Fitting a minibinder to a charged helix on a nuclear transport factor 2 family protein

A helix that displays leucines among acidic and polar side chains poses a mixed chemical problem. Covering the leucines sheds water favorably, but covering the neighboring charges is costly unless they find new partners. The target here, a nuclear transport factor 2 family protein from Gammaproteobacteria, presents such a surface to a minibinder of 76 residues. All the structures and effects described are computed, with each predicted complex assessed at its interface, and none is measured.

Target sequence: MKSFTCYSLVSTFLFVFMGYSASTFSSQNYPDSDVSTIEEIIDAYYEVISGPQGFKYDAEKDGFLHAPNAIITRFSEAGEFQRHTLSDEQLSLLEPYLEGFYEVEINRVIEEYGDIAHVWSTFEMRKSPDSDAFMRGINSISLYYKEDRWWIASWSTQNETDKEIPEKYLLNNNQ

Starting binder sequence: MEIRVAVEGAKSAKVVVTLQQGDVLHLKIRVEYEDEPPETLVAELLKEDGEWKLKSVRLFGSEHPRDYGLKVEVTE

The two are predicted to dock like this:
């Protein structure tokens, strides 16, 4: 009877898979806690893009936070609509930080339903943590939960113009 | 890796960012013209049979590839 031989071959194959999977699953540089809650993934996003003069943007970390083929939209200073892939945004962030750049969240409104969520995130831009903001705006962020983690699916950015950000998105509610 | 670019009719063209993701190479290219506003291009190259091949060029922020007269030379 040859079932014992088949059993041995399956065990050998499983050992190889388990070893390989365990090695490739290690996320030492990208902790699972960064994507375990909506709050954590948004915090991680702002942290990954912020840094002092000469900061080295971590494109792999930012990629880890986003869904495959994530889409970013914005309007130029001239008011023209722009649609960027994540790689387009990475190409911008990989340019040298000739000055410090910090995008700091000052308010968030989270709406969650099952495995999808939306965040209305108000930000300020600063050249250092202690400097005055030189710009502010809103990030409209769409997320989903899959494979035991949150993913940033897309976001749209609007810098404040001559029309002021509504007060409900400027108040830190501590909520 | 060394990358040289030229754009037909441009005063200058410079690669300002390179992003390699496996066999895909993304280039951000700043183009200046004599009497027209500057442009920023994004080029995608794919590595095929050991050579980088230009696959698309578009304006940064646009979804629409076009022929910008871009030439790219990649030296490993």
């Amino acid at each position: 009877m040859k079932s014992f031989t088949c059993y041995s071959l399956v065990s050998t194959f499983l050992f190889v898979f388990m070893g390989y999977s365990a090695s490739t699953f290690s996320s030492q540089n990208y902790p699972d806690s960064d994507v375990s809650t909506i709050e954590e993934i948004i915090d991680a996003y702002y942290e990954v893009i912020s840094g002092p003069q000469g900061f080295k943007y971590d494109a792999e970390k930012d990629g880890f936070l986003h869904a495959p083929n994530a889409i970013i939209t914005r309007f130029s200073e001239a008011g023209e609509f722009q649609r960027h892939t994540l790689s387009d945004e990475q190409l911008s962030l990989l340019e040298p930080y000739l000055e410090g750049f910090y995008e700091v969240e000052i308010n968030r409104v989270i709406e969650e339903y099952g495995d999808i969520a939306h965040v209305w995130s108000t930000f300020e831009m600063r050249k250092s943590p202690d400097s005055d903001a030189f710009m502010r705006g809103i990030n409209s962020i769409s997320l989903y939960y899959k494979e035991d983690r949150w993913w940033i699916a897309s976001w749209s950015t609007q810098n404040e113009t001559d029309k002021e950000i509504p007060e409900k998105y400027l108040l830190n509610n501590n909520q | 890796m060394e990358i040289r670019v030229a754009v037909e009719g441009a005063k200058s063209a410079k690669v300002v960012v390179t992003l390699q993701q496996g066999d895909v190479l993304h280039l951000k290219i700043r183009v200046e013209y004599e009497d027209e506003p500057p442009e920023t291009l994004v080029a995608e190259l794919l590595k095929e049979d050991g050579e980088w091949k230009l696959k698309s060029v578009r304006l940064f922020g646009s979804e629409h590839p076009r022929d910008y007269g871009l030439k790219v030379e990649v030296t490993e």

The target helix carries S87, D88, Q90, L91, S92 and L94, with a strand bearing Q82, R83 and H84 before it and the loop residue E95 after it. In the starting design, the binder's strands lay V17, L19, H26 and V42 against the patch around the two leucines. Binder K28 and R30 form salt bridges with target E95, binder R58 forms one with target D88, and binder Q21 hydrogen bonds to target Q90. A binder loop adds contacts through F60 and E63. Each candidate is made from the current lead and compared with it, beginning with this design.

The first candidate, R58W, is predicted to bind far worse. Arginine on the binder's fifth strand pairs with target D88, whereas with tryptophan the binder cannot be placed reliably. A bulky, neutral ring is probably a poor substitute for a positive charge facing a carboxylate.

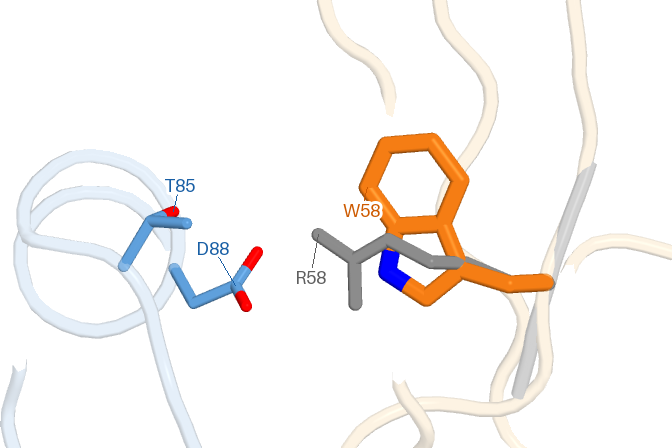
R58W is overlaid on the lead's pose near target T85 and D88, with the old side chain gray, the new one orange and target residues blue. Only one of the repeated predictions is pictured each time, with dashes for its possible hydrogen bonds; the text follows the consensus of the predictions, so the two can differ.

With G61F+E63Q, the modelled interaction gets weaker. Binder G61 only grazes target Q82, R83 and H84, while the new phenylalanine rests against H84 and D88. Farther along the loop, glutamine trades the packing and salt bridge with target R83 for a hydrogen bond to its backbone. The binder also adopts a different pose, and this candidate alone cannot assign the loss to either replacement.

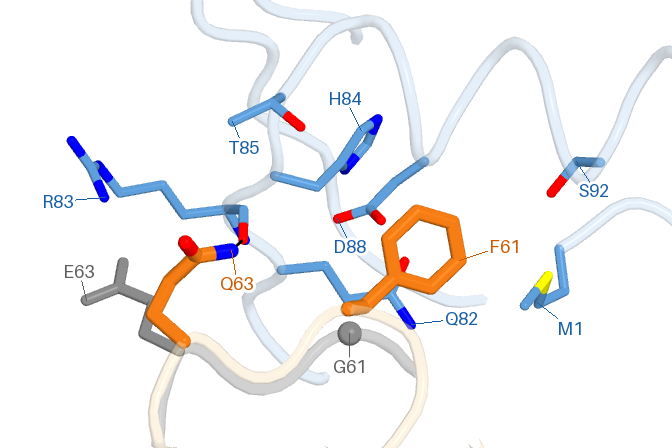
G61F+E63Q is shown in the new pose, with target residues including Q82, R83, H84 and D88.

K14E leaves computed binding about the same. Neither side chain at this position on the binder's second strand keeps a steady contact with the target, which may explain why reversing the charge is tolerated. The pose shifts and the salt bridge from binder E63 to target R83 disappears. The replacement is not kept.

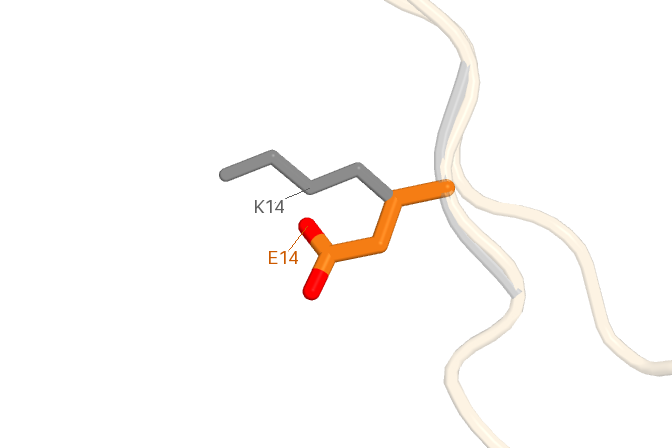
K14E is shown in the new pose, with no target residue near enough to draw.

K28T makes the modelled interaction much weaker. From the third strand, the lysine lies against target L91 and E95, hydrogen bonds to S92 and pairs with the charge of E95. Threonine yields no dependable pose, presumably because it has neither the reach nor the charge for these jobs.

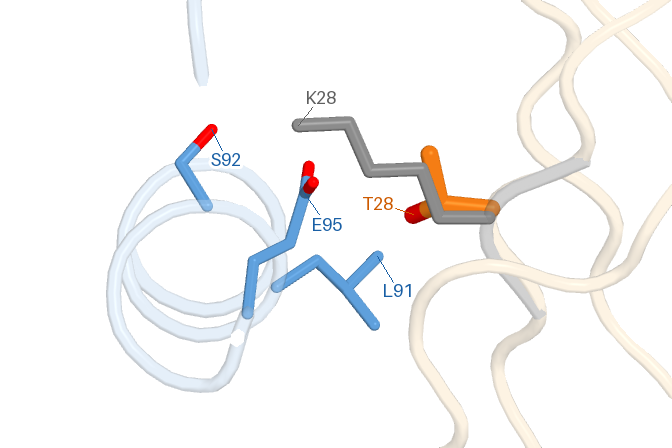
K28T is overlaid on the lead's pose beside target L91, S92 and E95.

The candidate K14E+E63Q is predicted to bind about as well as the current lead, which stays in place. Binder position 14 still has no steady contact. In a shifted pose, Q63 loses the salt bridge but still touches target R83, and it hydrogen bonds to that residue's backbone and to target D88. The charge pair with R83 thus appears dispensable in this setting.

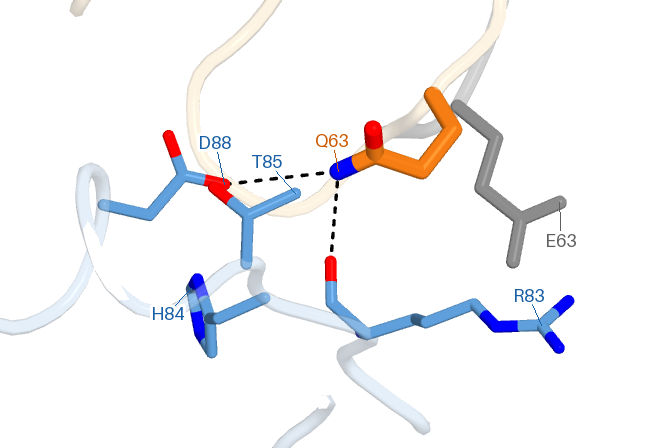
E63Q is shown in the new pose with target R83, H84, T85 and D88.

Computed binding goes down sharply with H26Q+R58N. In the lead, binder H26 covers target S87 and L91 while R58 pairs with target D88; the candidate has no reliable placement. Losing the arginine's charge would fit the result for R58W, but the histidine replacement may contribute too.

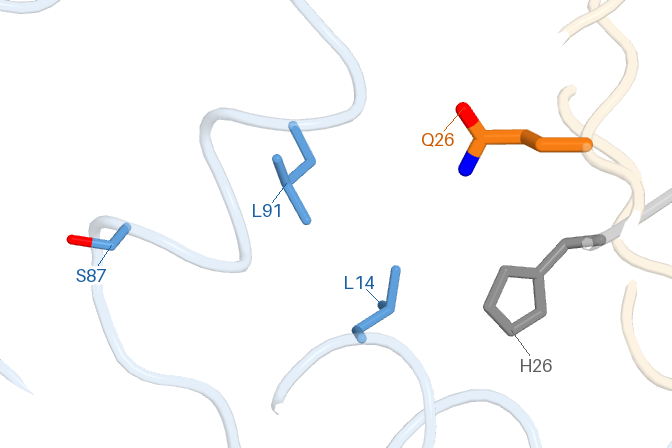
H26Q is shown with target L14, S87 and L91.

V16L+F60L is predicted to bind much worse. Binder V16, on the second strand, only brushes target E95, and F60 sits against target H84 and D88. Both replacements remain hydrophobic, yet no convincing complex emerges. Shape may be the difficulty, though the two effects cannot be separated here.

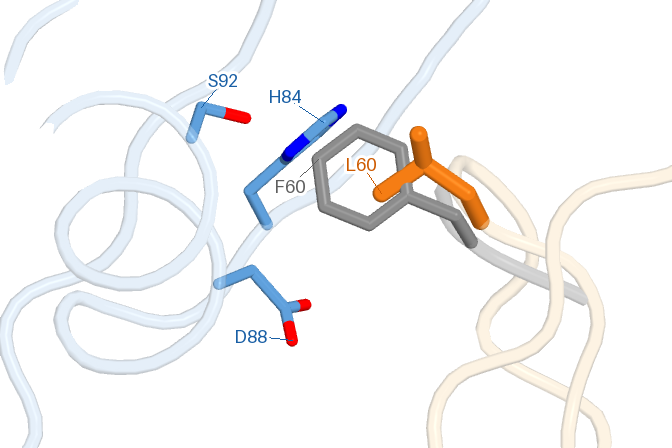
F60L is overlaid on the lead's pose near target H84, D88 and S92.

With F60L+G61F, the modelled interaction gets much stronger, and this candidate becomes the current lead. Leucine at 60 keeps the contact with target D88 but gives up H84. Where glycine made only glancing contact, F61 now meets target R74, Q82, H84, D88 and S92, and its backbone hydrogen bonds to D88. As the pose shifts, binder V16 settles against target E95 and binder L19 reaches target Y20 and L91, although binder K28 loses its hydrogen bond to target S92.

Each of these replacements has already appeared in a candidate with weaker predicted binding. A plausible reading is that the smaller residue at 60 makes room for the ring at 61, so neighboring positions are worth testing together.

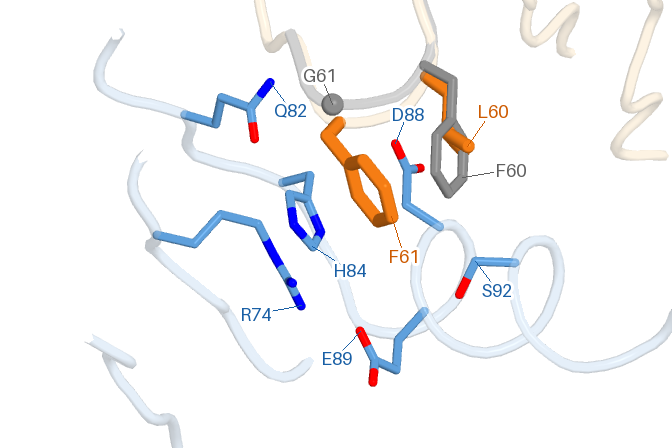
F60L+G61F is shown in the new pose with target R74, Q82, H84, D88, E89 and S92.

Adding I3M makes computed binding go up, and it is carried forward with the two loop replacements. Neither isoleucine nor methionine at this position on the first strand holds a steady target contact. The pose shifts, with binder L19 leaving target Y20 and binder F61 leaving target R74. These contacts do not explain the gain.

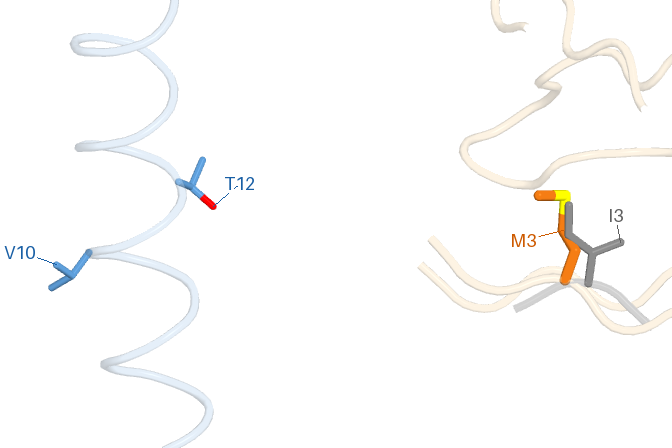
I3M is shown with target V10 and T12.

L60K is predicted to bind far worse than this new lead. The leucine rests against target D88, and lysine leaves the binder without a trustworthy pose. Although a positive charge near aspartate looks attractive, the position may depend more on a compact side chain that fits, and binder R58 already supplies a partner for that charge.

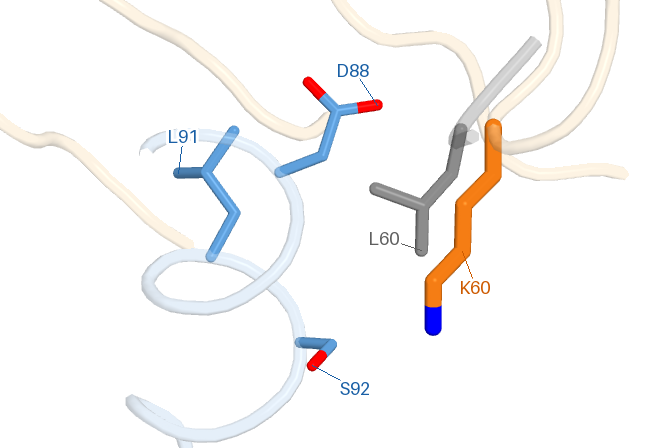
L60K is overlaid on the lead's pose near target D88, L91 and S92.

K28S sends computed binding steeply down. In the current lead, the lysine lies along target L91, hydrogen bonds to its backbone and forms a salt bridge with E95. Serine, like threonine, gives no reliable placement, suggesting that a short hydroxyl side chain cannot cover the same ground.

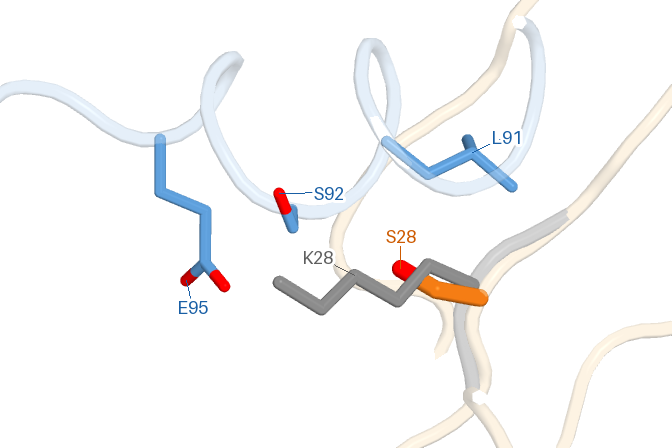
K28S is overlaid on the lead's pose beside target L91, S92 and E95.

With L60Y, the modelled interaction becomes far weaker. In place of leucine's packing against target D88, tyrosine hydrogen bonds to the backbone of D88 and S92. The pose shifts, however, separating binder V16 from target E95 and binder L19 from target L91, and breaking the hydrogen bond from binder K28 to the L91 backbone. The larger side chain seems to gain local bonds at the expense of the fit across the sheet.

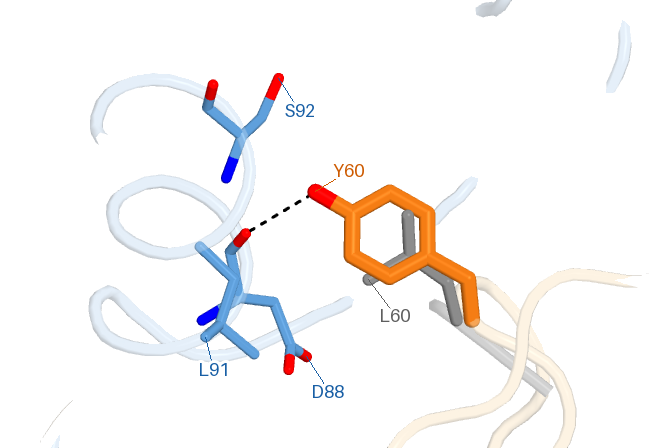
L60Y is shown in the new pose with target D88, L91 and S92.

The candidate S62P is predicted to bind much worse. This loop serine scarcely contacts target D88, yet with proline no dependable complex is found. Proline restricts the backbone and removes an amide hydrogen, so it may distort the loop that presents L60 and F61.

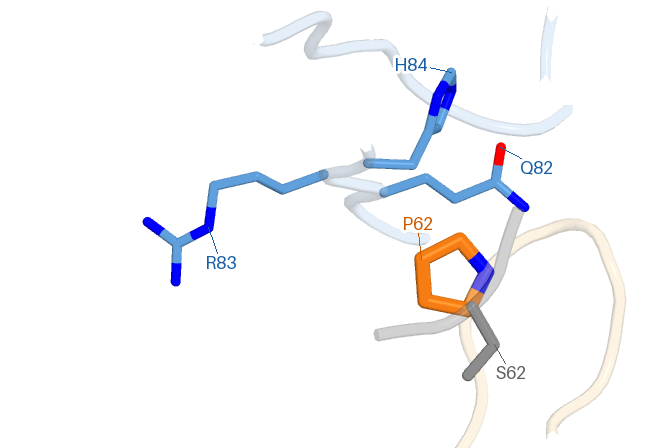
S62P is overlaid on the lead's pose near target Q82, R83 and H84.

Computed binding falls a long way with L19D. From the second strand, the leucine nestles against target S87, Q90, L91 and L94, whereas the aspartate variant cannot be placed with confidence. The likely cost is twofold: hydrophobic packing is lost, and a charge is pressed against the target's leucines.

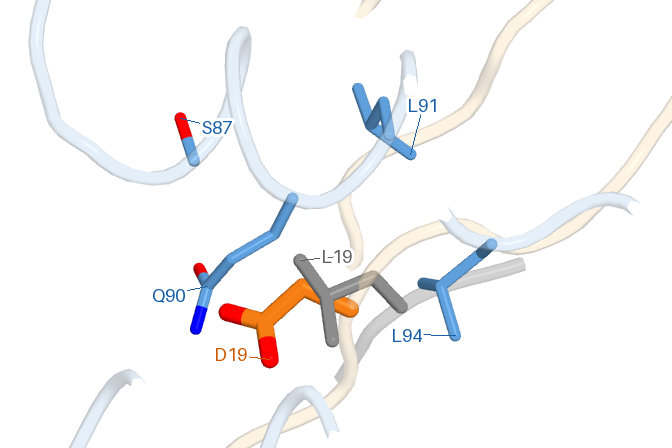
L19D is overlaid on the lead's pose among target S87, Q90, L91 and L94.

Q21A makes the modelled interaction weaker. The glutamine, also on the second strand, hydrogen bonds to target Q90, while alanine only grazes the target's V16. The pose shifts and binder H26 loses contact with target S87, so the hydrogen bond may help keep the sheet aligned on the helix.

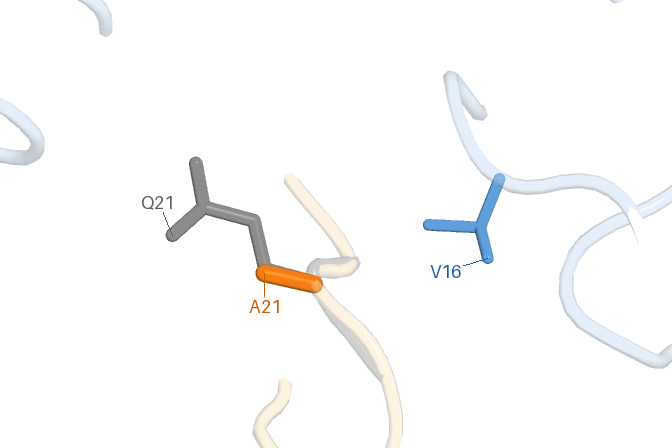
Q21A is shown in the new pose with the target's V16.

K28Y is predicted to bind far worse. Lysine's contacts with target L91 and E95 give way to an uncertain placement. Since a large aromatic residue fares poorly along with the two small ones, the position probably needs lysine's combination of a flexible chain and a positive tip.

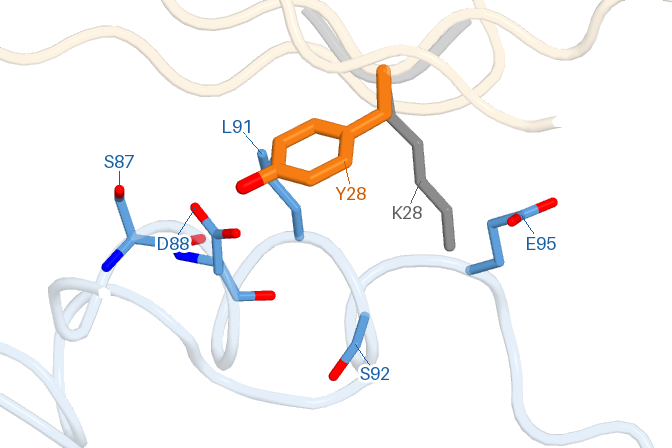
K28Y is overlaid on the lead's pose with target S87, D88, L91, S92 and E95.

With V16T, computed binding goes down greatly. The binder's valine lies against target E95, but threonine holds no steady contact and the binder takes a different pose. The two side chains are nearly the same size, which suggests that exchanging a methyl group for a hydroxyl disturbs nonpolar packing here.

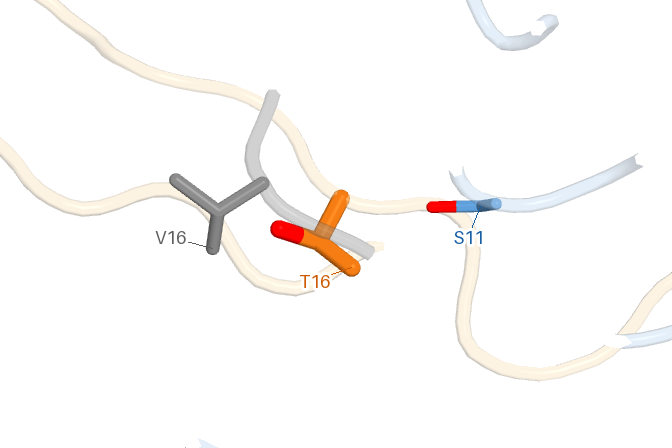
V16T is shown in the new pose with target S11.

The best design overall carries I3M+F60L+G61F. It is predicted to bind far better than the starting design, and its interface is modelled with confidence.

Final binder sequence: MEMRVAVEGAKSAKVVVTLQQGDVLHLKIRVEYEDEPPETLVAELLKEDGEWKLKSVRLLFSEHPRDYGLKVEVTE

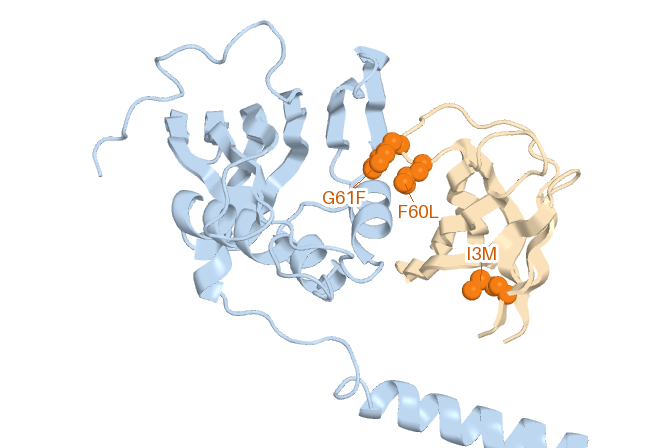
The final complex is shown with the target pale blue, the binder pale orange and the side chains of I3M+F60L+G61F as orange spheres.

Against this target, the predictions favor a nonpolar center bordered by matching polar groups. Binder V17, L19, H26 and V42 cover the patch around target L91 and L94, with a valine at 16 resting on target E95. Long, positive side chains meet the acids, K28 and R30 at target E95 and R58 at target D88, while Q21 supplies a hydrogen bond to target Q90. In the loop, the favored pairing is leucine at 60 with phenylalanine at 61, whose ring lies against target H84, D88 and S92. Methionine at 3 is favored for reasons the contacts leave open, and the charges at 14 and 63 appear to matter little in the starting design. The predictions argue against removing the positive charge at 28 or 58, putting polar or charged groups at 16 or 19, trimming 21 to alanine, placing lysine or tyrosine at 60, and stiffening the loop with proline at 62.